Nanobody design against a bacterial peptidase M15A domain protein

The target is a bacterial protein containing a peptidase M15A C-terminal domain. The site lies near its N-terminus, where helices and loops present nonpolar, polar and charged side chains.

Target sequence: MTIKNRKLSKNFALHEFLTSSTAQRFPEILADQYDPPENVVSNLSYLCNQCLQPIRDTFRYSIRISSGYRCEALNMKVGSTNRSQHLHGQAADCAISDRFLNSPRTANIRRKLEDLVLEKTGRQIRGDVNANYYLFIYVCLRLHRFDIDQVIHEYGTGPGNPAWVHIACSPAATQKGQILAFGRHFSNNVDRPDLNSALRYGTA

Starting nanobody: QVQLQESGGGLVQAGGSLRLSCAVSGITFSSLIMYWYRQAPGKQRELVAIIVQFDITSYADSAKGRFTISRDNTKNTVYLQMDNLKPEDTAVYYCNAKQNRVHYWGQGTQVTVSS

A model of the two together, with the target as the first chain:
């Protein structure tokens, strides 16, 4: 299989989903990581076109992929289970620079999300949330629209400040619309909020 | 027909440098994962360095900090720059290309590092 600067959608290229600093440290893992099966490439294309590109279009701001596809050896090296959707190209760990928070280009989507959270929860978004929080709540508000399997609020400095957002989307998943949160600031390091609870993570 | 031709080996004193080249023909070069391996007398062949698409590289521990793999897509050539060479680097060096799970090997080039 040939890996080139292949575009999966307008703003996402295949190589963004293969990059791994962990794989780069291990030559044998790097080789497997850069030789994904065709079904993985198809799944990444679905994830991009069904979900990530529409989100990116709405946010008018770049979304960085910190982890996409993981070959089996990489997945084991990072300590993940054989059930991870990263193994199949069905998930991506996504982040947005906090420069998003002060960009004029993003003012309208930020205000819209702030208004929706206030409407649904009765509470205002705090002034100290990060850009990833906005990504998280947007995906939560659009679970059905984007055919989301899972959205995961992961780690960071607190409920309003996830370090990244895991987004999983695939054509054949039997379970849809799961919201999870991981981190030491949650009881038992795991939370499984309903929508309104998830939206309140960054509110006063 | 796929051919890999190594060159640039030879005799060098410890602390010296050599640059190996591997010219590739008969296959689309930009699609390849390229490797350098080496084999010293009486030892198993070992991976030295790998370069994948977008010039992303990785190295065996024995090569880190001293060897650099690179490539020139306009010349269909992969290189191994070897600096601060040591007698234990003495080996036959092979380039290898992988495409679609098939490996293609060069004939090897001898590198000898004298004390």

Residues are numbered sequentially along each chain, not by an antibody scheme. Every structure and outcome here is a computer prediction, with no experiment behind it. Each variant is compared with the parent sequence, the best design up to that point, and all edits are in the binder.

At the start, the binder's framework L47 and CDR2 residues I50, V52 and I56 cover a nonpolar patch formed by the target's P27, L30, A31 and Y34. Also in CDR2, Q53 and F54 meet the target's I3 and K4, while T57 and S58 hydrogen bond to its Q24. In CDR3, K98 pairs with the target's D35.

I50A+R101K is predicted to bind worse. Isoleucine 50 spans the target's P27 and A31, whereas alanine reaches only P27. Position 101 in CDR3 grazes the target's D35 as either arginine or lysine, so thinner coverage of the patch is a plausible cause.

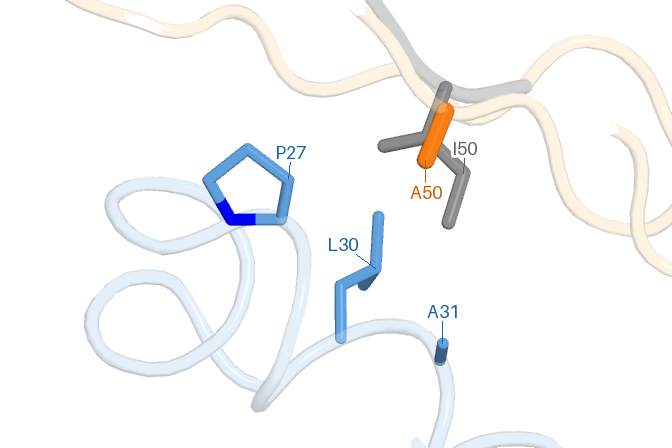
I50A beside the target's P27, L30 and A31, with the old side chain gray, the new one orange and target residues blue. Each close-up shows one of several predicted models, with close polar atoms joined by dashes; the text goes by what most predictions agree on, which may be fewer bonds.

With V52I+T57I, the modelled interaction gets weaker. The larger I52 meets the same target residues as valine, L30 and Y34, while I57 loses the backbone hydrogen bond to the target's Q24. The binder's D55 gains a salt bridge to the target's K4, but contacts with the target's T2, N5 and H15 disappear, suggesting that the binder sits differently.

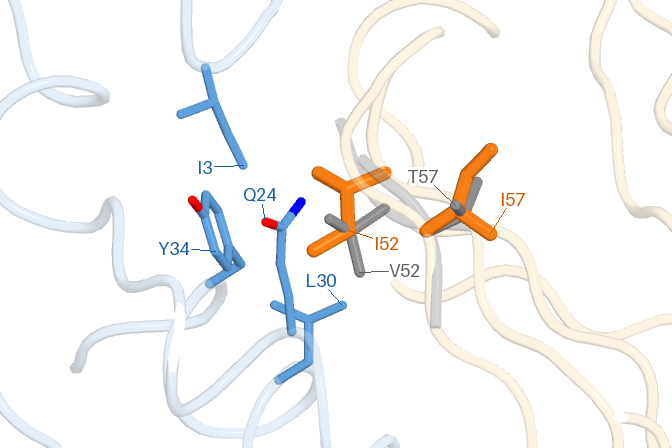
V52I+T57I with the target's I3, Q24, L30 and Y34.

I50M+Q53W is predicted to bind far worse. A flexible methionine replaces the branched residue over the target's P27 and A31, and a bulky ring replaces the glutamine against its I3. The model cannot place this binder reliably, so no particular contact can be blamed.

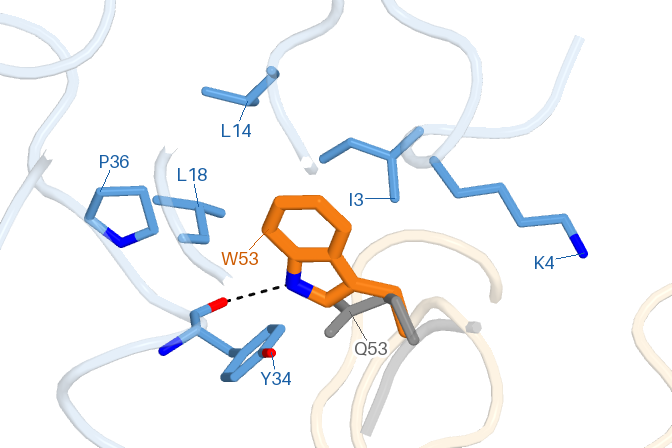
Q53W among the target's I3, K4, L14, L18, Y34 and P36.

For I56N+T57A, the modelled interaction is much weaker, and the placement is again uncertain. I56 normally lies against the target's Q24, L30 and Y34, where a polar asparagine probably fits poorly. The threonine that bonds to Q24 through its backbone changes too, so the effects cannot be separated.

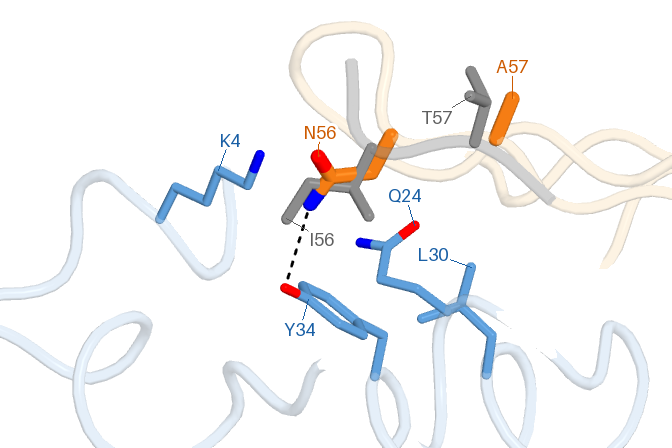
I56N+T57A near the target's K4, Q24, L30 and Y34.

Q53N+F54Y weakens the modelled interaction. The shorter N53 leaves the target's I3 and only brushes its K4. Phenylalanine 54 rests against the target's K4, N5 and H15, but tyrosine finds no consistent partner, and the binder's S31 in CDR1 loses the target's T2. Two conservative edits appear to loosen this whole edge.

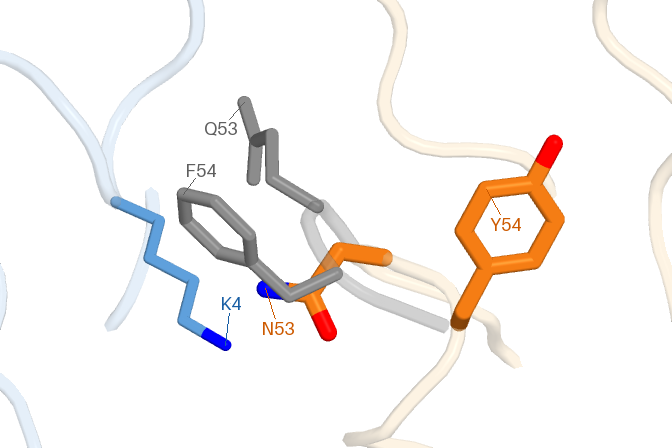
Q53N+F54Y near the target's K4, with the old binder overlaid on the new pose.

Q53W+S58G is predicted to bind worse. Tryptophan extends beyond the target's I3 to its K4, H15, L18 and Y34. Glycine, however, lacks the hydroxyl that bonds to the target's Q24 backbone and only skims P27 and L30, and the binder's T57 loses its bond to Q24 as well. The added surface may not repay those losses.

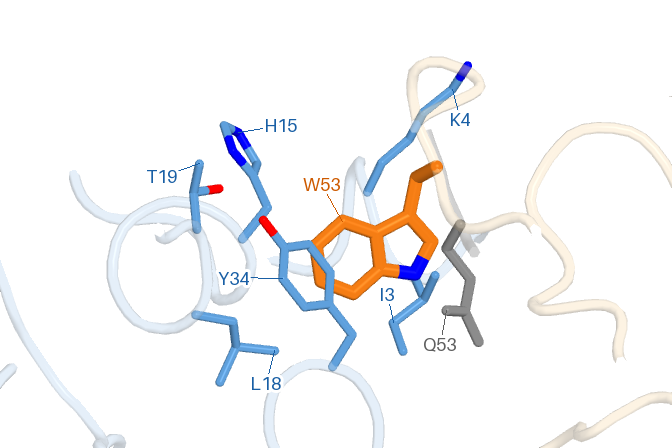
Q53W with the target's I3, K4, H15, L18, T19 and Y34.

With S31D+K98R, the modelled interaction gets stronger. The binder's D31 keeps serine's contact with the target's T2 and adds a hydrogen bond to the I3 backbone. Lysine 98 pairs only with the target's D35, whereas arginine's broad charged group bridges D32 and D35 and its side chain also lies against the target's A31. The binder's R101 gains a salt bridge to D32, and its Q53 bonds to the target's Y34 backbone. Either edit could contribute, and this variant becomes the parent sequence.

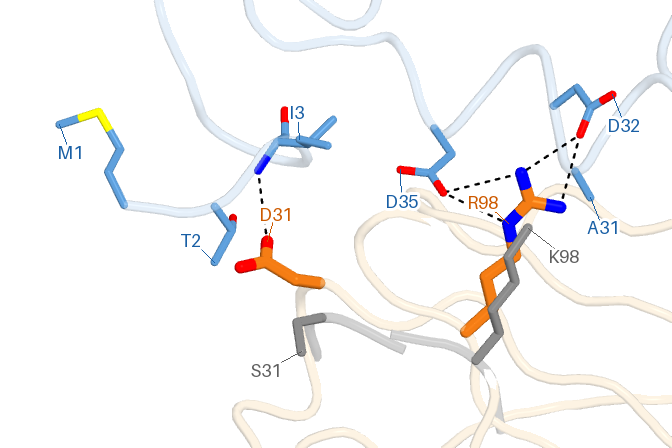
S31D+K98R with the target's M1, T2, I3, A31, D32 and D35.

On this background, I50M+Q53W is predicted to bind worse. Methionine adds the target's L30 to its neighbors, and tryptophan adds H15 and L18 while keeping the bond to the Y34 backbone. Yet the binder's T57 and S58 both lose their hydrogen bonds to the target's Q24. Extra bulk may be levering that end of CDR2 away.

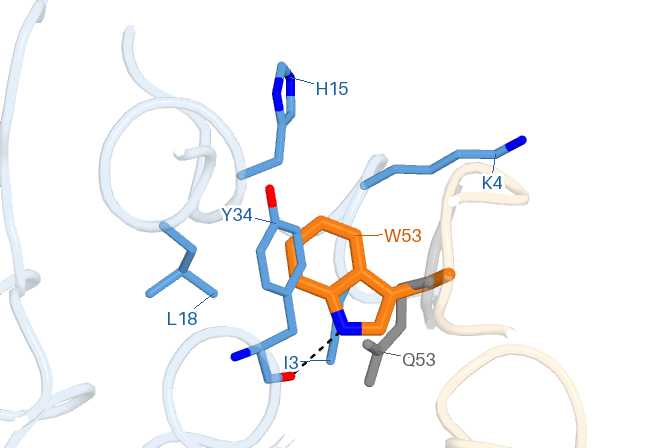
Q53W against the target's I3, K4, H15, L18 and Y34.

F54V+R101G gives a weaker modelled interaction. Valine gives up phenylalanine's contacts with the target's K4 and H15, and the binder's Q53 loses its hold on the target's Y34. Glycine 101 retains a backbone hydrogen bond to the target's D35 but cannot form arginine's salt bridge to D32.

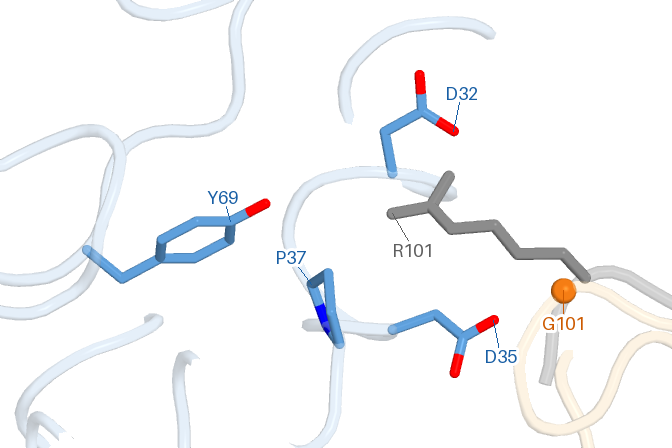
R101G near the target's D32, D35, P37 and Y69.

F54V+D55G is predicted to bind better, and becomes the parent sequence. Valine now sits against the target's K4 and Y34, in place of phenylalanine's K4 and H15. Neither aspartate nor glycine at 55 has a lasting partner, but glycine's backbone freedom may let the CDR2 turn seat the valine. Because F54V appears in both variants, the contrast points to adding G55, keeping R101, or both.

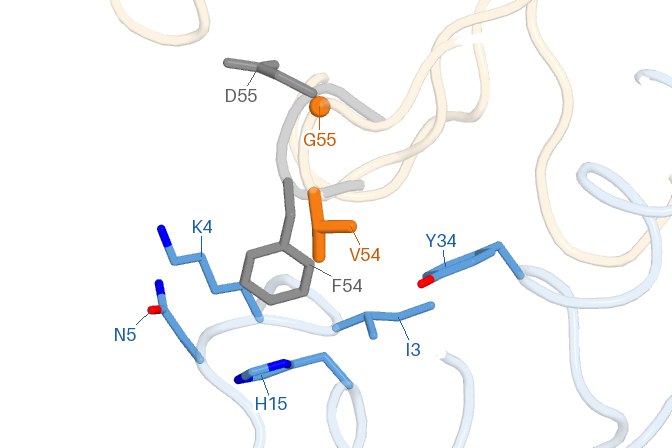
F54V+D55G with the target's I3, K4, N5, H15 and Y34.

T57F+R101I makes the modelled interaction much weaker. T57 is by now only marginally in contact, and phenylalanine restores a backbone hydrogen bond to the target's Q24. Isoleucine 101, though, loses arginine's backbone bond to the target's D35. The binder's I33 in CDR1 and Q53 also lose contacts with the target's Y34, which likely outweighs the scattered gains.

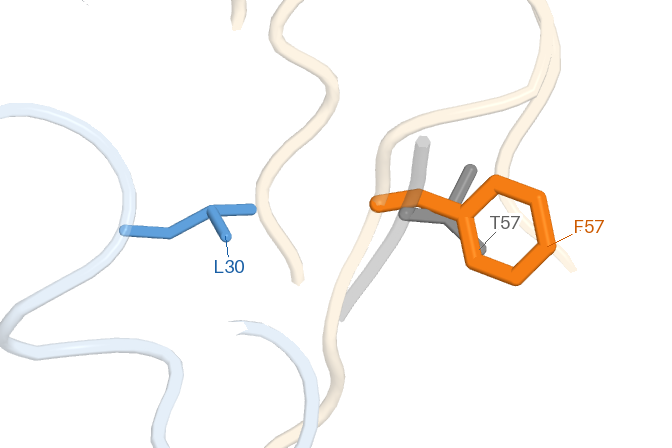
T57F beside the target's L30.

Q53H+R101T is predicted to bind far worse. Histidine keeps the bond to the target's Y34 backbone and leans on that residue, but leaves I3, and the binder's S30 loses the target's T2. Threonine preserves the backbone bond to the target's D35 while removing a positive charge near the acidic pair. These modest changes do not fully explain so large a drop.

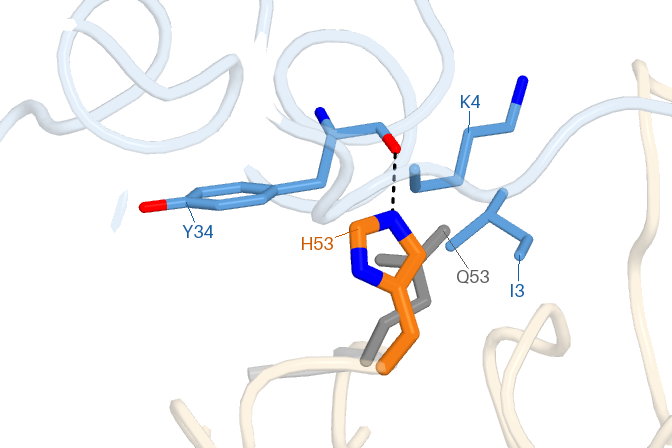
Q53H with the target's I3, K4 and Y34.

With S58I+N100P, the modelled interaction weakens sharply and no dependable binding position emerges. Isoleucine has no hydroxyl for the target's Q24 backbone. Proline lacks a backbone NH and constrains CDR3 where N100 bonds to the target's D35. Either change could be responsible.

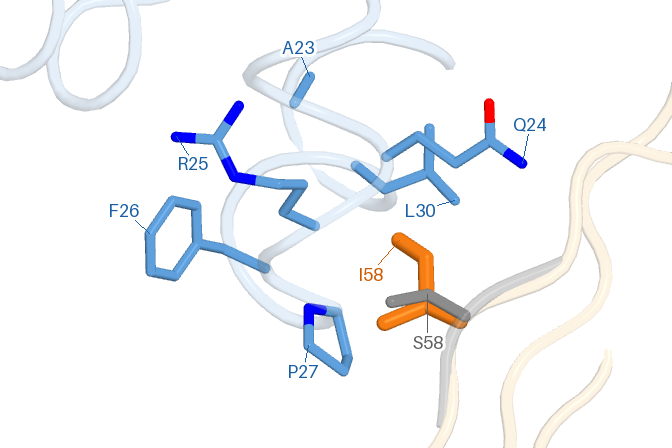
S58I near the target's A23, Q24, R25, F26, P27 and L30, with the variant overlaid on the earlier design's pose.

S58R+R98K is predicted to bind much worse. Arginine 58 keeps serine's contacts with the target's Q24 backbone and P27. Lysine 98 still pairs with the target's D32, but loses the D35 salt bridge and the A31 contact. This fits a preference for arginine at 98, although a cost from the long, charged residue at 58 is also possible.

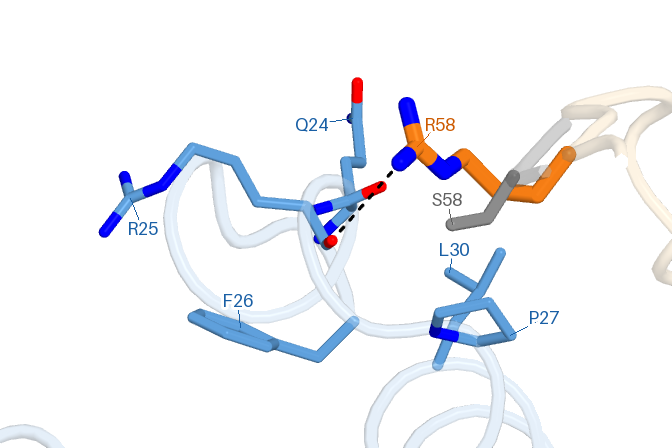
S58R with the target's Q24, R25, F26, P27 and L30.

S58E+Q99E leaves the modelled interaction far weaker, with no trustworthy complex to inspect. Glutamate 58 cannot donate serine's hydrogen bond to the target's Q24 backbone. Q99 in CDR3 lightly brushes the target's D35, so an acid there may be repelled.

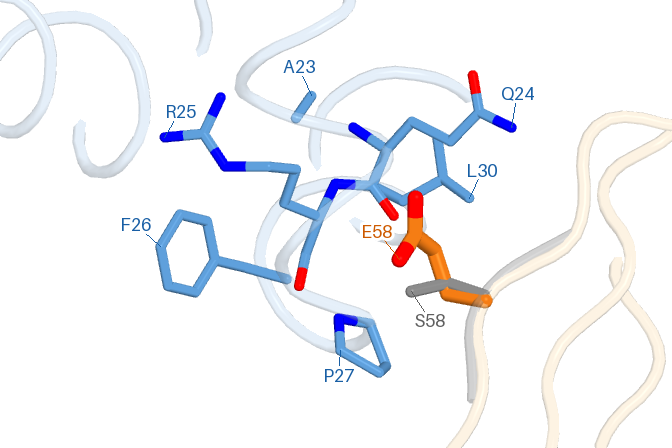
S58E near the target's A23, Q24, R25, F26, P27 and L30, with the variant superposed on the earlier design's pose.

I33V+R98H is predicted to bind far worse. Isoleucine 33 covers the target's A31 and Y34, while the shorter valine only grazes Y34. Histidine, shorter than arginine and mostly neutral, hydrogen bonds to the target's D35 but forms neither salt bridge. Both losses probably matter.

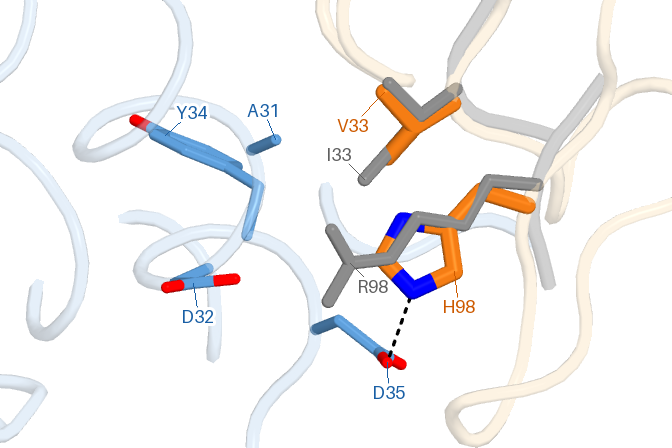
I33V+R98H with the target's A31, D32, Y34 and D35.

The best design overall carries S31D+F54V+D55G+K98R. It is predicted to bind far better than the starting nanobody, and its interface is modelled with confidence.

Final nanobody: QVQLQESGGGLVQAGGSLRLSCAVSGITFSDLIMYWYRQAPGKQRELVAIIVQVGITSYADSAKGRFTISRDNTKNTVYLQMDNLKPEDTAVYYCNARQNRVHYWGQGTQVTVSS

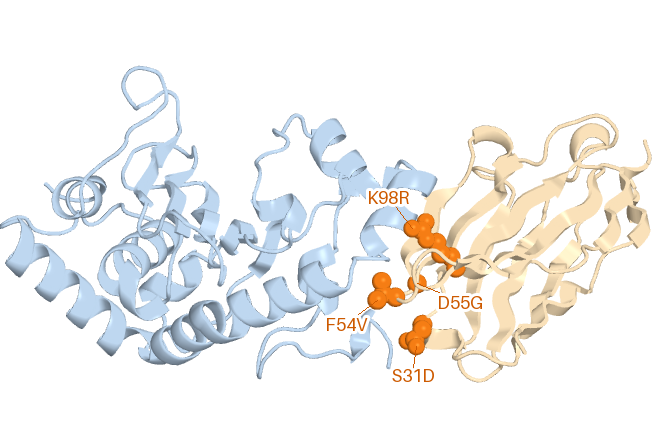
The final complex, with the target pale blue, the binder pale orange and side chains that differ from the start as orange spheres.

The predictions favor a binder that covers the target's P27, L30, A31 and Y34 with medium-sized aliphatic side chains, here I33, L47, I50, V52 and I56. They favor arginine at 98 to bridge the target's D32 and D35, with N100 and R101 bonding to D35 through their backbones. Serine at 58 suits the target's Q24 backbone, glutamine at 53 reaches both its I3 and Y34, and valine at 54 is favored together with glycine at 55. The binder's S30 meets the target's T2, while its D31 is not among the final contacts, leaving that edit's value uncertain.

Since every variant pairs two edits, the cautions are inferences. The predictions argue against shrinking I33 or I50, making 56 polar, putting tryptophan at 53, adding an acid at 99 or proline at 100, and replacing S58, R98 or R101.